# Fitting a nanobody to a PIN domain nuclease

A methionine sits at the end of a helix on the target, a PIN domain nuclease from unclassified Candidatus Micrarchaeota, and two tyrosines of the starting nanobody lean against it. The surrounding site mixes hydrophobic side chains, charged groups and exposed backbone.

Target sequence: MLYFTDSYALIEFIGGNKGYEGYFTGENDIITTKLNLLELYYFLISRYSEEKAEEYFASFLPKVVELEDEHLKDGAKFRFTHKKQNILYIDAIGYELACSMKIKFLTGDKEFEGMPNVEFINGR

Starting nanobody: QLQLVESGGGLVQAGGSLRLSCTASGSYDSAGWFRQGPGKEREFVAYIKLSDGRTYYADSVKGRFTISRDNAKNTLYLQMNSLKSEDTAVYYCAAPDDDDTDKTVWGKGTRVTVSS

The predicted pose of the binder on its target:
């Protein structure tokens, strides 16, 4: 199964959350954006070290879809129509990208629980 | 049931070009190409949404590779130009199954070797 992973899912996988392990291995594969890797990098320098952040950034870079102007605009429109839900720009971009590609959006962010095209995994 | 078969792989010199094909037996709305180099994890290459023709690329191949489809032949293409040694890999096509939303179908792969 092919999934779009948000930053939340990347962080949970790196932290060893067994609920996320199966999505990153075997018959499954993931894609993401550089904006999600930006958030991951910040988390890793804040929580661990720059060396660790470089390691994981490089390891996920092969999974990155290059962002185009239309992807940014789609994310902005999505956030505008969902502004009461306080959805962050990076998540809005990722969700719209996943929907456009016809792949599921893998997240543990409760803002997306119950939305169409979402594979929701509780963060624990 | 959707089945995918890749073809067109082979040996090519650096700077050369190659076109891969992926023929489908069934329907899908989006599909893409992935590759796995020796000793590496599988990486994203290119993807297309068939209904509106939107395309998506990895940064490492953008400007060199073009994904396209021939609707009449139910065939997905990857045109690879300006090939480099780091493009050496087994190339896979993959598509989410329209009839089984819990399933992504993968081809068996076609090998591309880029020599200097």
């Amino acid at each position: 199964m092919l999934y779009f992973t948000d930053s939340y899912a990347l962080i949970e996988f790196i932290g060893g959350n067994k609920g996320y392990e199966g999505y990153f291995t075997g018959e499954n594969d993931i894609i993401t954006t550089k904006l999600n890797l930006l958030e991951l990098y910040y988390f890793l320098i804040s929580r661990y070290s720059e060396e660790k952040a470089e390691e994981y950034f490089a390891s996920f870079l092969p999974k990155v879809v290059e962002l185009e102007d239309e992807h940014l605009k789609d994310g902005a429109k999505f956030r505008f129509t969902h502004k009461k839900q306080n959805i962050l720009y990076i998540d809005a971009i990722g969700y719209e990208l996943a929907c456009s590609m016809k792949i599921k959006f893998l997240t543990g962010d409760k803002e997306f629980e119950g939305m169409p095209n979402v594979e929701f995994i509780n963060g624990r | 049931q959707l089945q995918l078969v890749e073809s067109g792989g082979g040996l090519v010199q650096a700077g050369g070009s190659l076109r891969l094909s992926c023929t489908a037996s069934g329907s899908y709305d989006s599909a893409g190409w992935f590759r796995q180099g020796p000793g590496k994890e599988r990486e994203f290459v290119a993807y297309i949404k068939l209904s509106d023709g939107r395309t998506y690329y990895a940064d490492s191949v953008k400007g060199r590779f073009t994904i396209s489809r021939d609707n009449a032949k139910n065939t997905l293409y990857l045109q690879m130009n300006s090939l480099k040694s780091e493009d050496t890999a087994v190339y896979y096509c993959a598509a989410p199954d329209d009839d089984d939303t819990d399933k992504t179908v993968w081809g068996k792969g076609t090998r591309v070797t880029v020599s200097s």

Nothing here is measured: the structures and effects on binding are computed, and are best read as plausible guesses. Numbering runs sequentially along each chain, not by an antibody scheme. Each variant makes one binder mutation in the best design so far and is compared with that design.

## 1. What does Tyr56→Val do?

Result: The variant ranks far lower. The binder's Tyr56 lies against the target's Val65, His71, Leu97 and Met101 and hydrogen-bonds to its Ser100. With valine, no reliable pose emerges, probably because it lacks the reach and the hydroxyl.

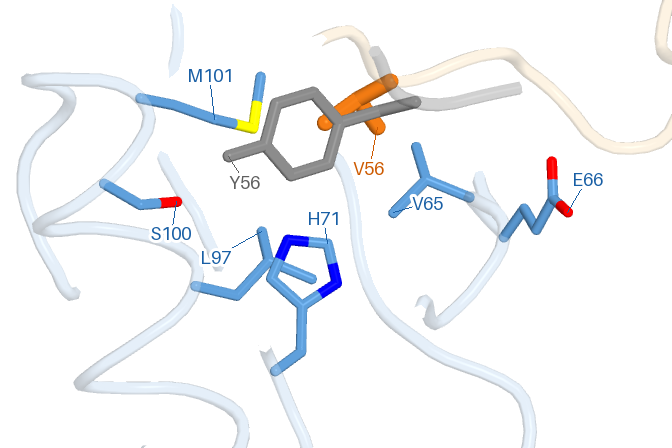
Tyr56→Val, with the old side chain gray, the new one orange and target residues, including Val65, His71 and Met101, blue. Each close-up shows one of several predicted models, with close polar atoms joined by dashes; the text goes by what most predictions agree on, which may be fewer bonds.

## 2. Does Lys103→Arg make a difference?

Result: Predicted binding is essentially unchanged. Either positive side chain only grazes the target's Met1, so little seems to be at stake. Lysine stays.

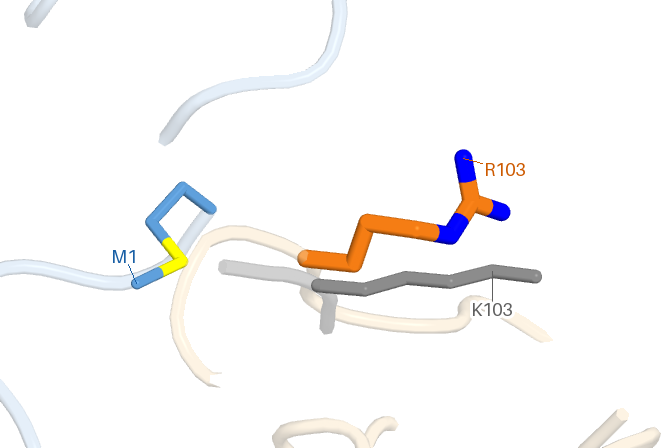
Lys103→Arg beside the target's Met1.

## 3. How does Asp29→Ile fare?

Result: Predicted affinity falls sharply. The binder's Asp29 rests against the target's Lys102, while isoleucine leaves the docking uncertain. A hydrocarbon plausibly suits that positive neighbour less than an acid does.

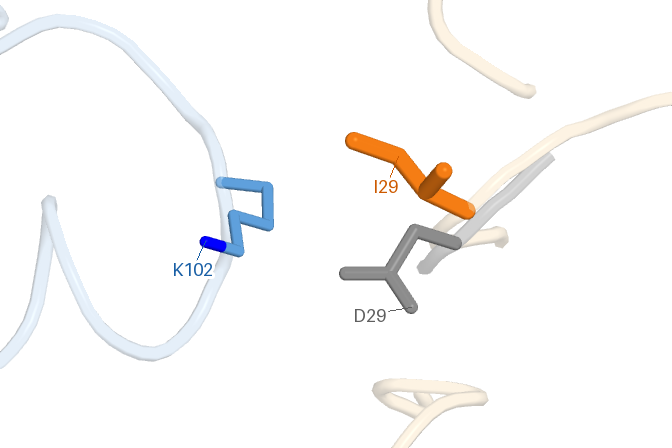
Asp29→Ile beside the target's Lys102.

## 4. What about Asp29→Leu?

Result: It underperforms badly in silico. Leucine branches farther from the backbone than isoleucine, yet the contact with the target's Lys102 again gives way to an unresolved complex. Branching alone seems not to be the problem.

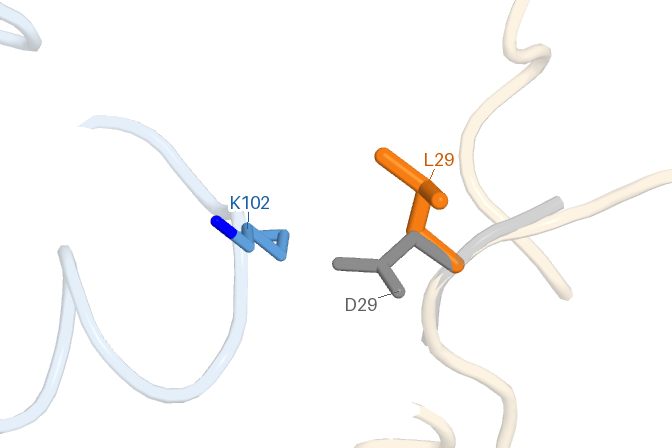
Asp29→Leu with the target's Lys102.

## 5. What follows from Ser30→Phe?

Result: Predicted binding is greatly reduced. Serine touches the target's Lys102 and hydrogen-bonds to the backbone of its Met101. The variant cannot be placed confidently, perhaps because a ring needs too much room so near that backbone.

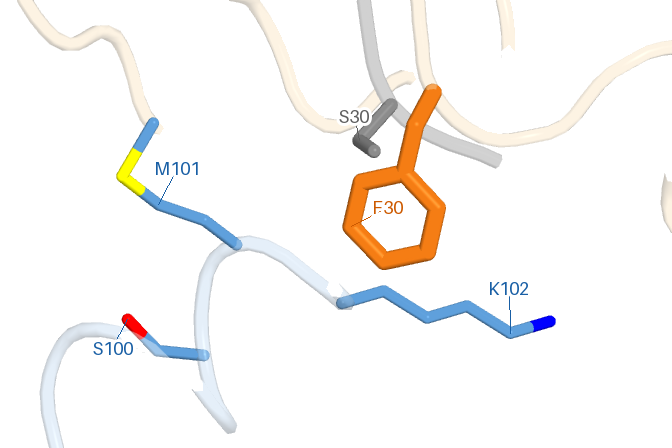
Ser30→Phe near the target's Ser100, Met101 and Lys102.

## 6. How does Asp102→Trp compare?

Result: It is far inferior by the score. The binder's Asp102 only brushes the target's Met1 and Lys104, yet tryptophan yields no dependable pose. Such light contacts do not explain so large a drop.

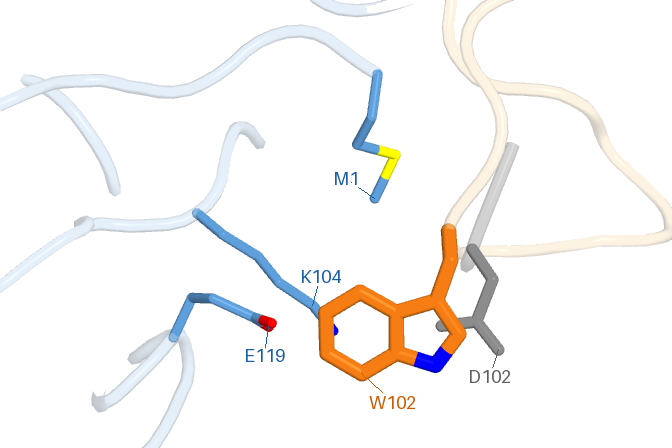
Asp102→Trp laid onto the earlier design's pose, with the target's Met1, Lys104 and Glu119.

## 7. What happens with Tyr56→His?

Result: Predicted affinity drops steeply. Tyrosine's contacts give way to an uncertain arrangement. Histidine is aromatic too, but may be too short and polar to cover the target's Val65 and Leu97 while reaching its Ser100.

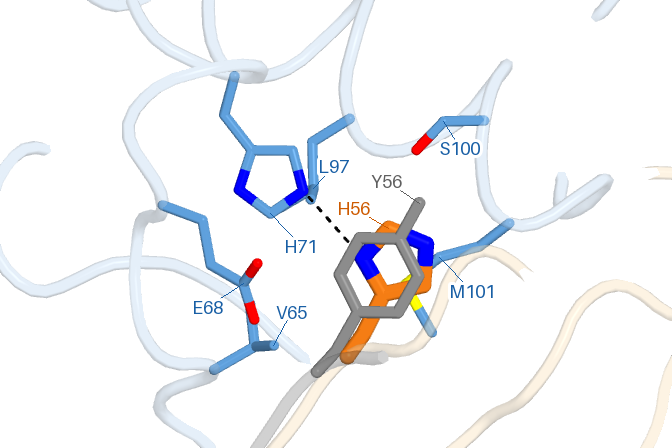
Tyr56→His among the target's Val65, His71, Leu97 and Ser100.

## 8. What does Ser30→Ala do?

Result: The variant ranks higher and becomes the best design so far. Alanine keeps the contact with the target's Lys102 but gives up the hydrogen bond to its Met101 backbone. That bond appears dispensable, although this local change does not explain the gain. Ala30 is carried forward.

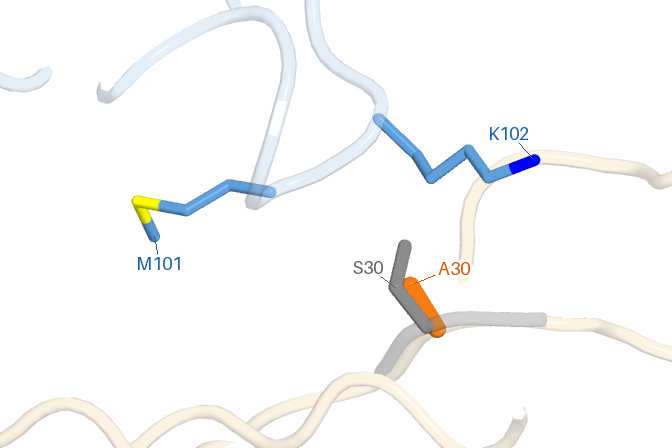
Ser30→Ala beside the target's Met101 and Lys102.

## 9. How does Thr104→Met fare?

Result: Predicted binding is reduced. Threonine touches the target's Met1 and hydrogen-bonds to the backbone of its Leu2, whereas methionine touches both without the bond.

Elsewhere, the binder's Ala30 and Arg42 lose their packing against the target's Lys102 and Asp29, respectively, and the binder's Phe44 loses a backbone hydrogen bond with the target's Pro62. The longer side chain may shift the whole nanobody. Threonine stays.

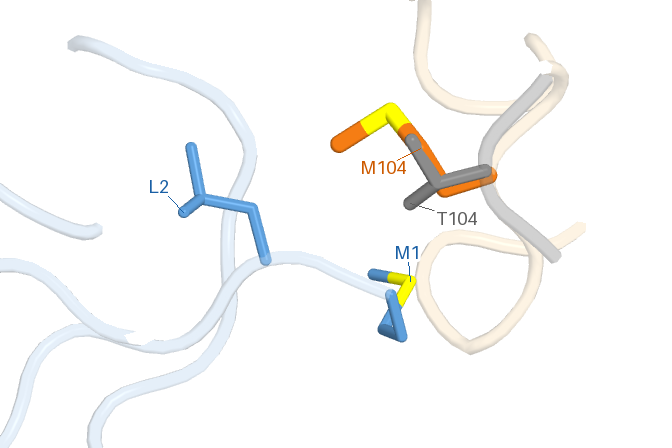
Thr104→Met with the target's Met1 and Leu2.

## 10. What about Tyr56→Gln?

Result: It ranks much lower. Glutamine could in principle hydrogen-bond to the target's Ser100 as tyrosine does, but no convincing complex appears. Its flexible amide is probably a poor substitute for a broad ring on a largely hydrophobic patch.

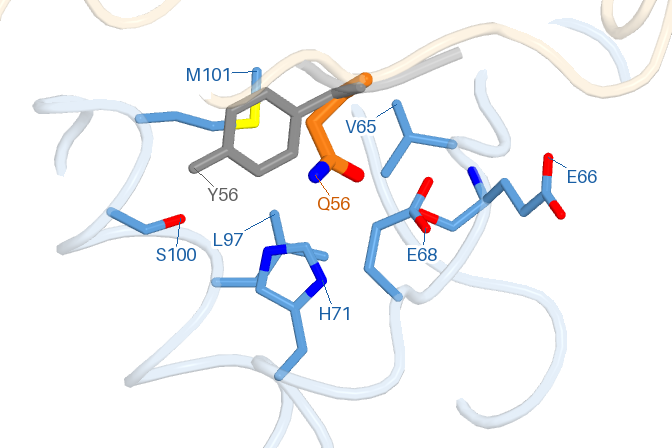
Tyr56→Gln among the target's Val65, Leu97, Ser100 and Met101.

## 11. What follows from Asp102→Phe?

Result: The variant heavily underperforms in silico. In the best design so far, Asp102 now forms a salt bridge with the target's Lys104. Phenylalanine leaves the binder's placement in doubt, which could reflect either lost charge or added hydrophobic bulk.

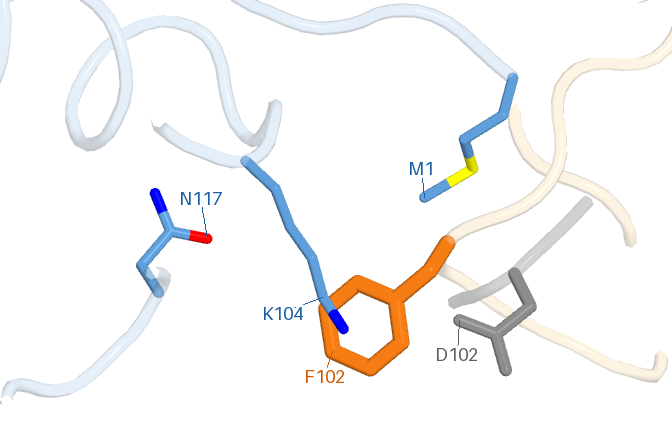
Asp102→Phe laid onto the earlier design's pose, with the target's Met1, Lys104 and Asn117.

## 12. How does Asp102→Gln compare?

Result: Predicted affinity holds about level. Glutamine gives up the salt bridge but settles against the target's Met1 and Lys104. The charge therefore seems optional, pointing to bulk or hydrophobicity as the trouble with aromatic rings here. Aspartate stays.

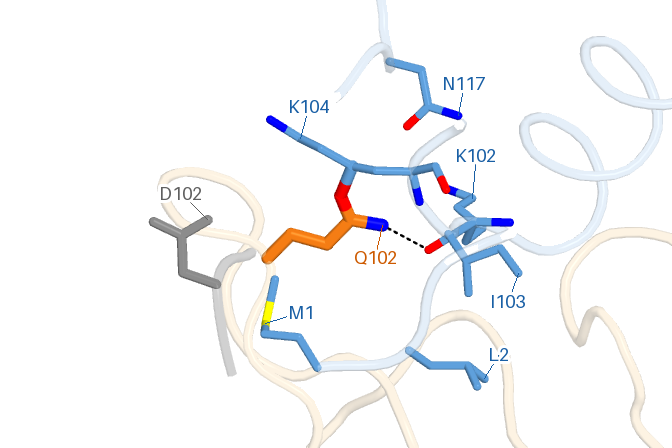
Asp102→Gln near the target's Met1, Leu2 and Lys104.

## 13. What does Asp102→Trp do alongside Ala30?

Result: Once again, it ranks far lower. This time tryptophan replaces a salt bridge to the target's Lys104, and the pose is again unreliable. The same outcome in both backgrounds suggests that the large ring itself fits poorly.

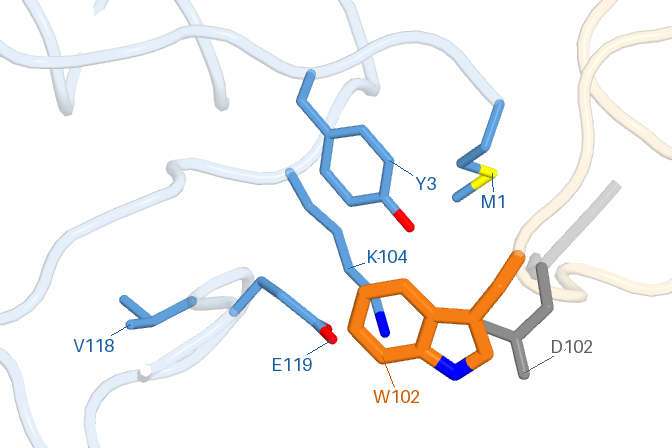
Asp102→Trp laid onto the earlier design's pose, with the target's Met1, Tyr3 and Lys104.

## 14. What happens with Asp29→Phe?

Result: Predicted binding is sharply reduced. At this stage, the binder's Asp29 both touches the target's Lys102 and forms a salt bridge with it. Phenylalanine gives no trustworthy pose, and like isoleucine and leucine, it offers nothing to pair with that charge.

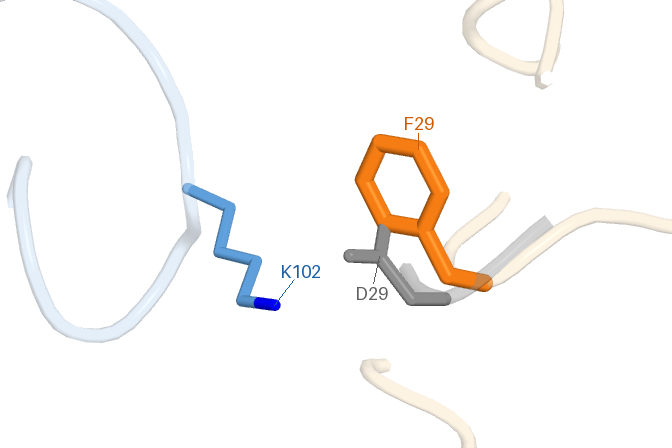
Asp29→Phe beside the target's Lys102.

## 15. Does Tyr56→Ser make a difference?

Result: By the score, it is greatly inferior. Serine keeps a hydroxyl, but the binder finds no clear position. Without the ring, it probably can neither reach the target's Ser100 nor cover the hydrophobic residues nearby.

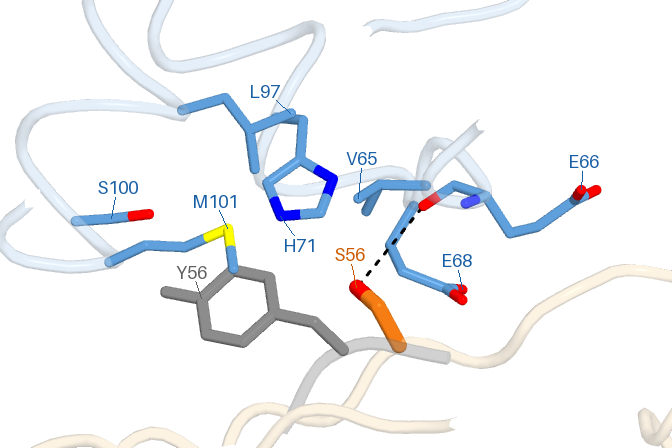
Tyr56→Ser among the target's Val65, Leu97, Ser100 and Met101.

## 16. How does Tyr56→Asn fare?

Result: Predicted affinity falls a long way. As with glutamine, the modelled complex becomes uncertain. A small amide seems unable to replace tyrosine's combination of broad packing and a hydrogen bond to the target's Ser100.

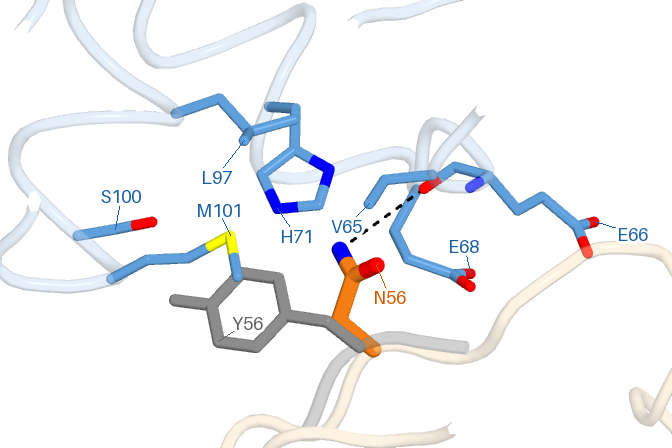
Tyr56→Asn among the target's His71, Leu97, Ser100 and Met101.

## 17. What about Lys49→Val?

Result: Predicted binding is improved, and the mutation is kept. Lysine only skims the target's Ser100 and Lys102, whereas valine nestles against its Met101 and Lys102. A compact hydrophobic group plausibly suits the methionine, and removing a positive charge near the target's lysine may also help.

Elsewhere, the binder's Trp106 gains a hydrogen bond to the backbone of the target's Glu27, while the binder's Arg54 loses its packing against the target's Glu70.

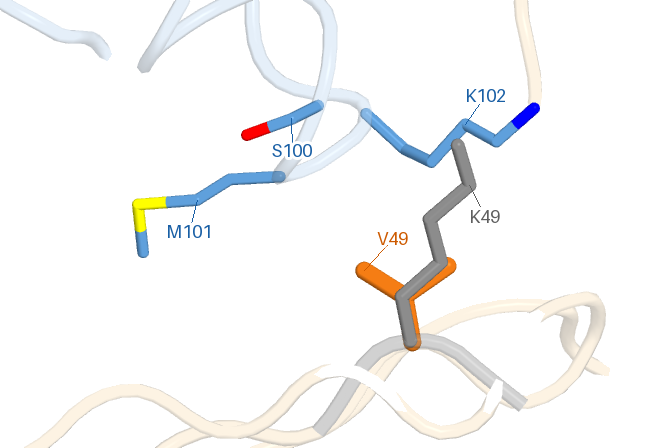
Lys49→Val near the target's Ser100, Met101 and Lys102.

## What this target wants from a binder

The best design overall carries Ser30→Ala and Lys49→Val. It ranks far higher than the start, and its interface is predicted with confidence.

Final nanobody: QLQLVESGGGLVQAGGSLRLSCTASGSYDAAGWFRQGPGKEREFVAYIVLSDGRTYYADSVKGRFTISRDNAKNTLYLQMNSLKSEDTAVYYCAAPDDDDTDKTVWGKGTRVTVSS

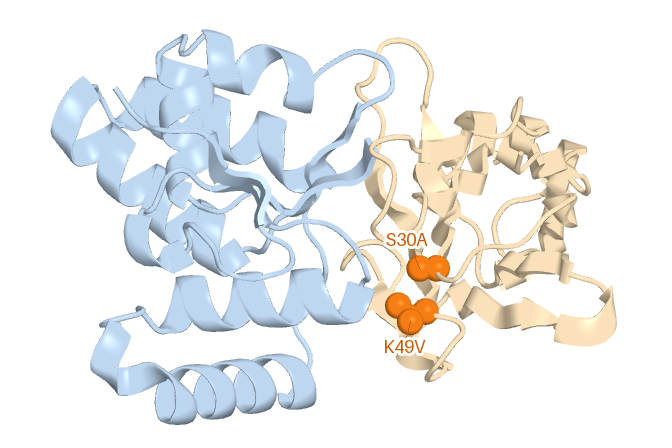
The whole final complex, with the target pale blue, the binder pale orange and the side chains changed by Ser30→Ala and Lys49→Val as orange spheres.

The predictions favor a tyrosine at binder position 56, spanning the target's Val65, His71, Leu97 and Met101 and hydrogen-bonding to its Ser100. They also favor a compact hydrophobic residue at 49, where valine joins the binder's Tyr47 against the target's Met101. Binder position 30 does best with a small alanine, and 104 with a threonine, which ends up hydrogen-bonded to the backbone of the target's Met1 and Leu2.

Other modelled contacts are untested by mutation. The binder's Phe34 covers the target's Leu2, and the binder's Phe44 covers the target's Ile31 and Val65. Backbone hydrogen bonds join the binder's Phe44 and Tyr57 to the target's Pro62 and Glu66, respectively. Salt bridges, with the binder named first, link Arg42 to Asp29, Arg54 to Glu70 and Asp74, Asp59 to Lys34, and Lys62 to Glu68.

Two further binder positions are sensitive in ways the final contacts do not explain. Aspartate is favored at 29, although it makes no clear contact in the final complex. Aspartate or glutamine serves at 102, even though the aspartate ends up near the like-charged Glu119 of the target.

On the binder, the predictions favor avoiding smaller substitutes for Tyr56, hydrophobic residues at 29, aromatic bulk at 30 or 102, and methionine at 104.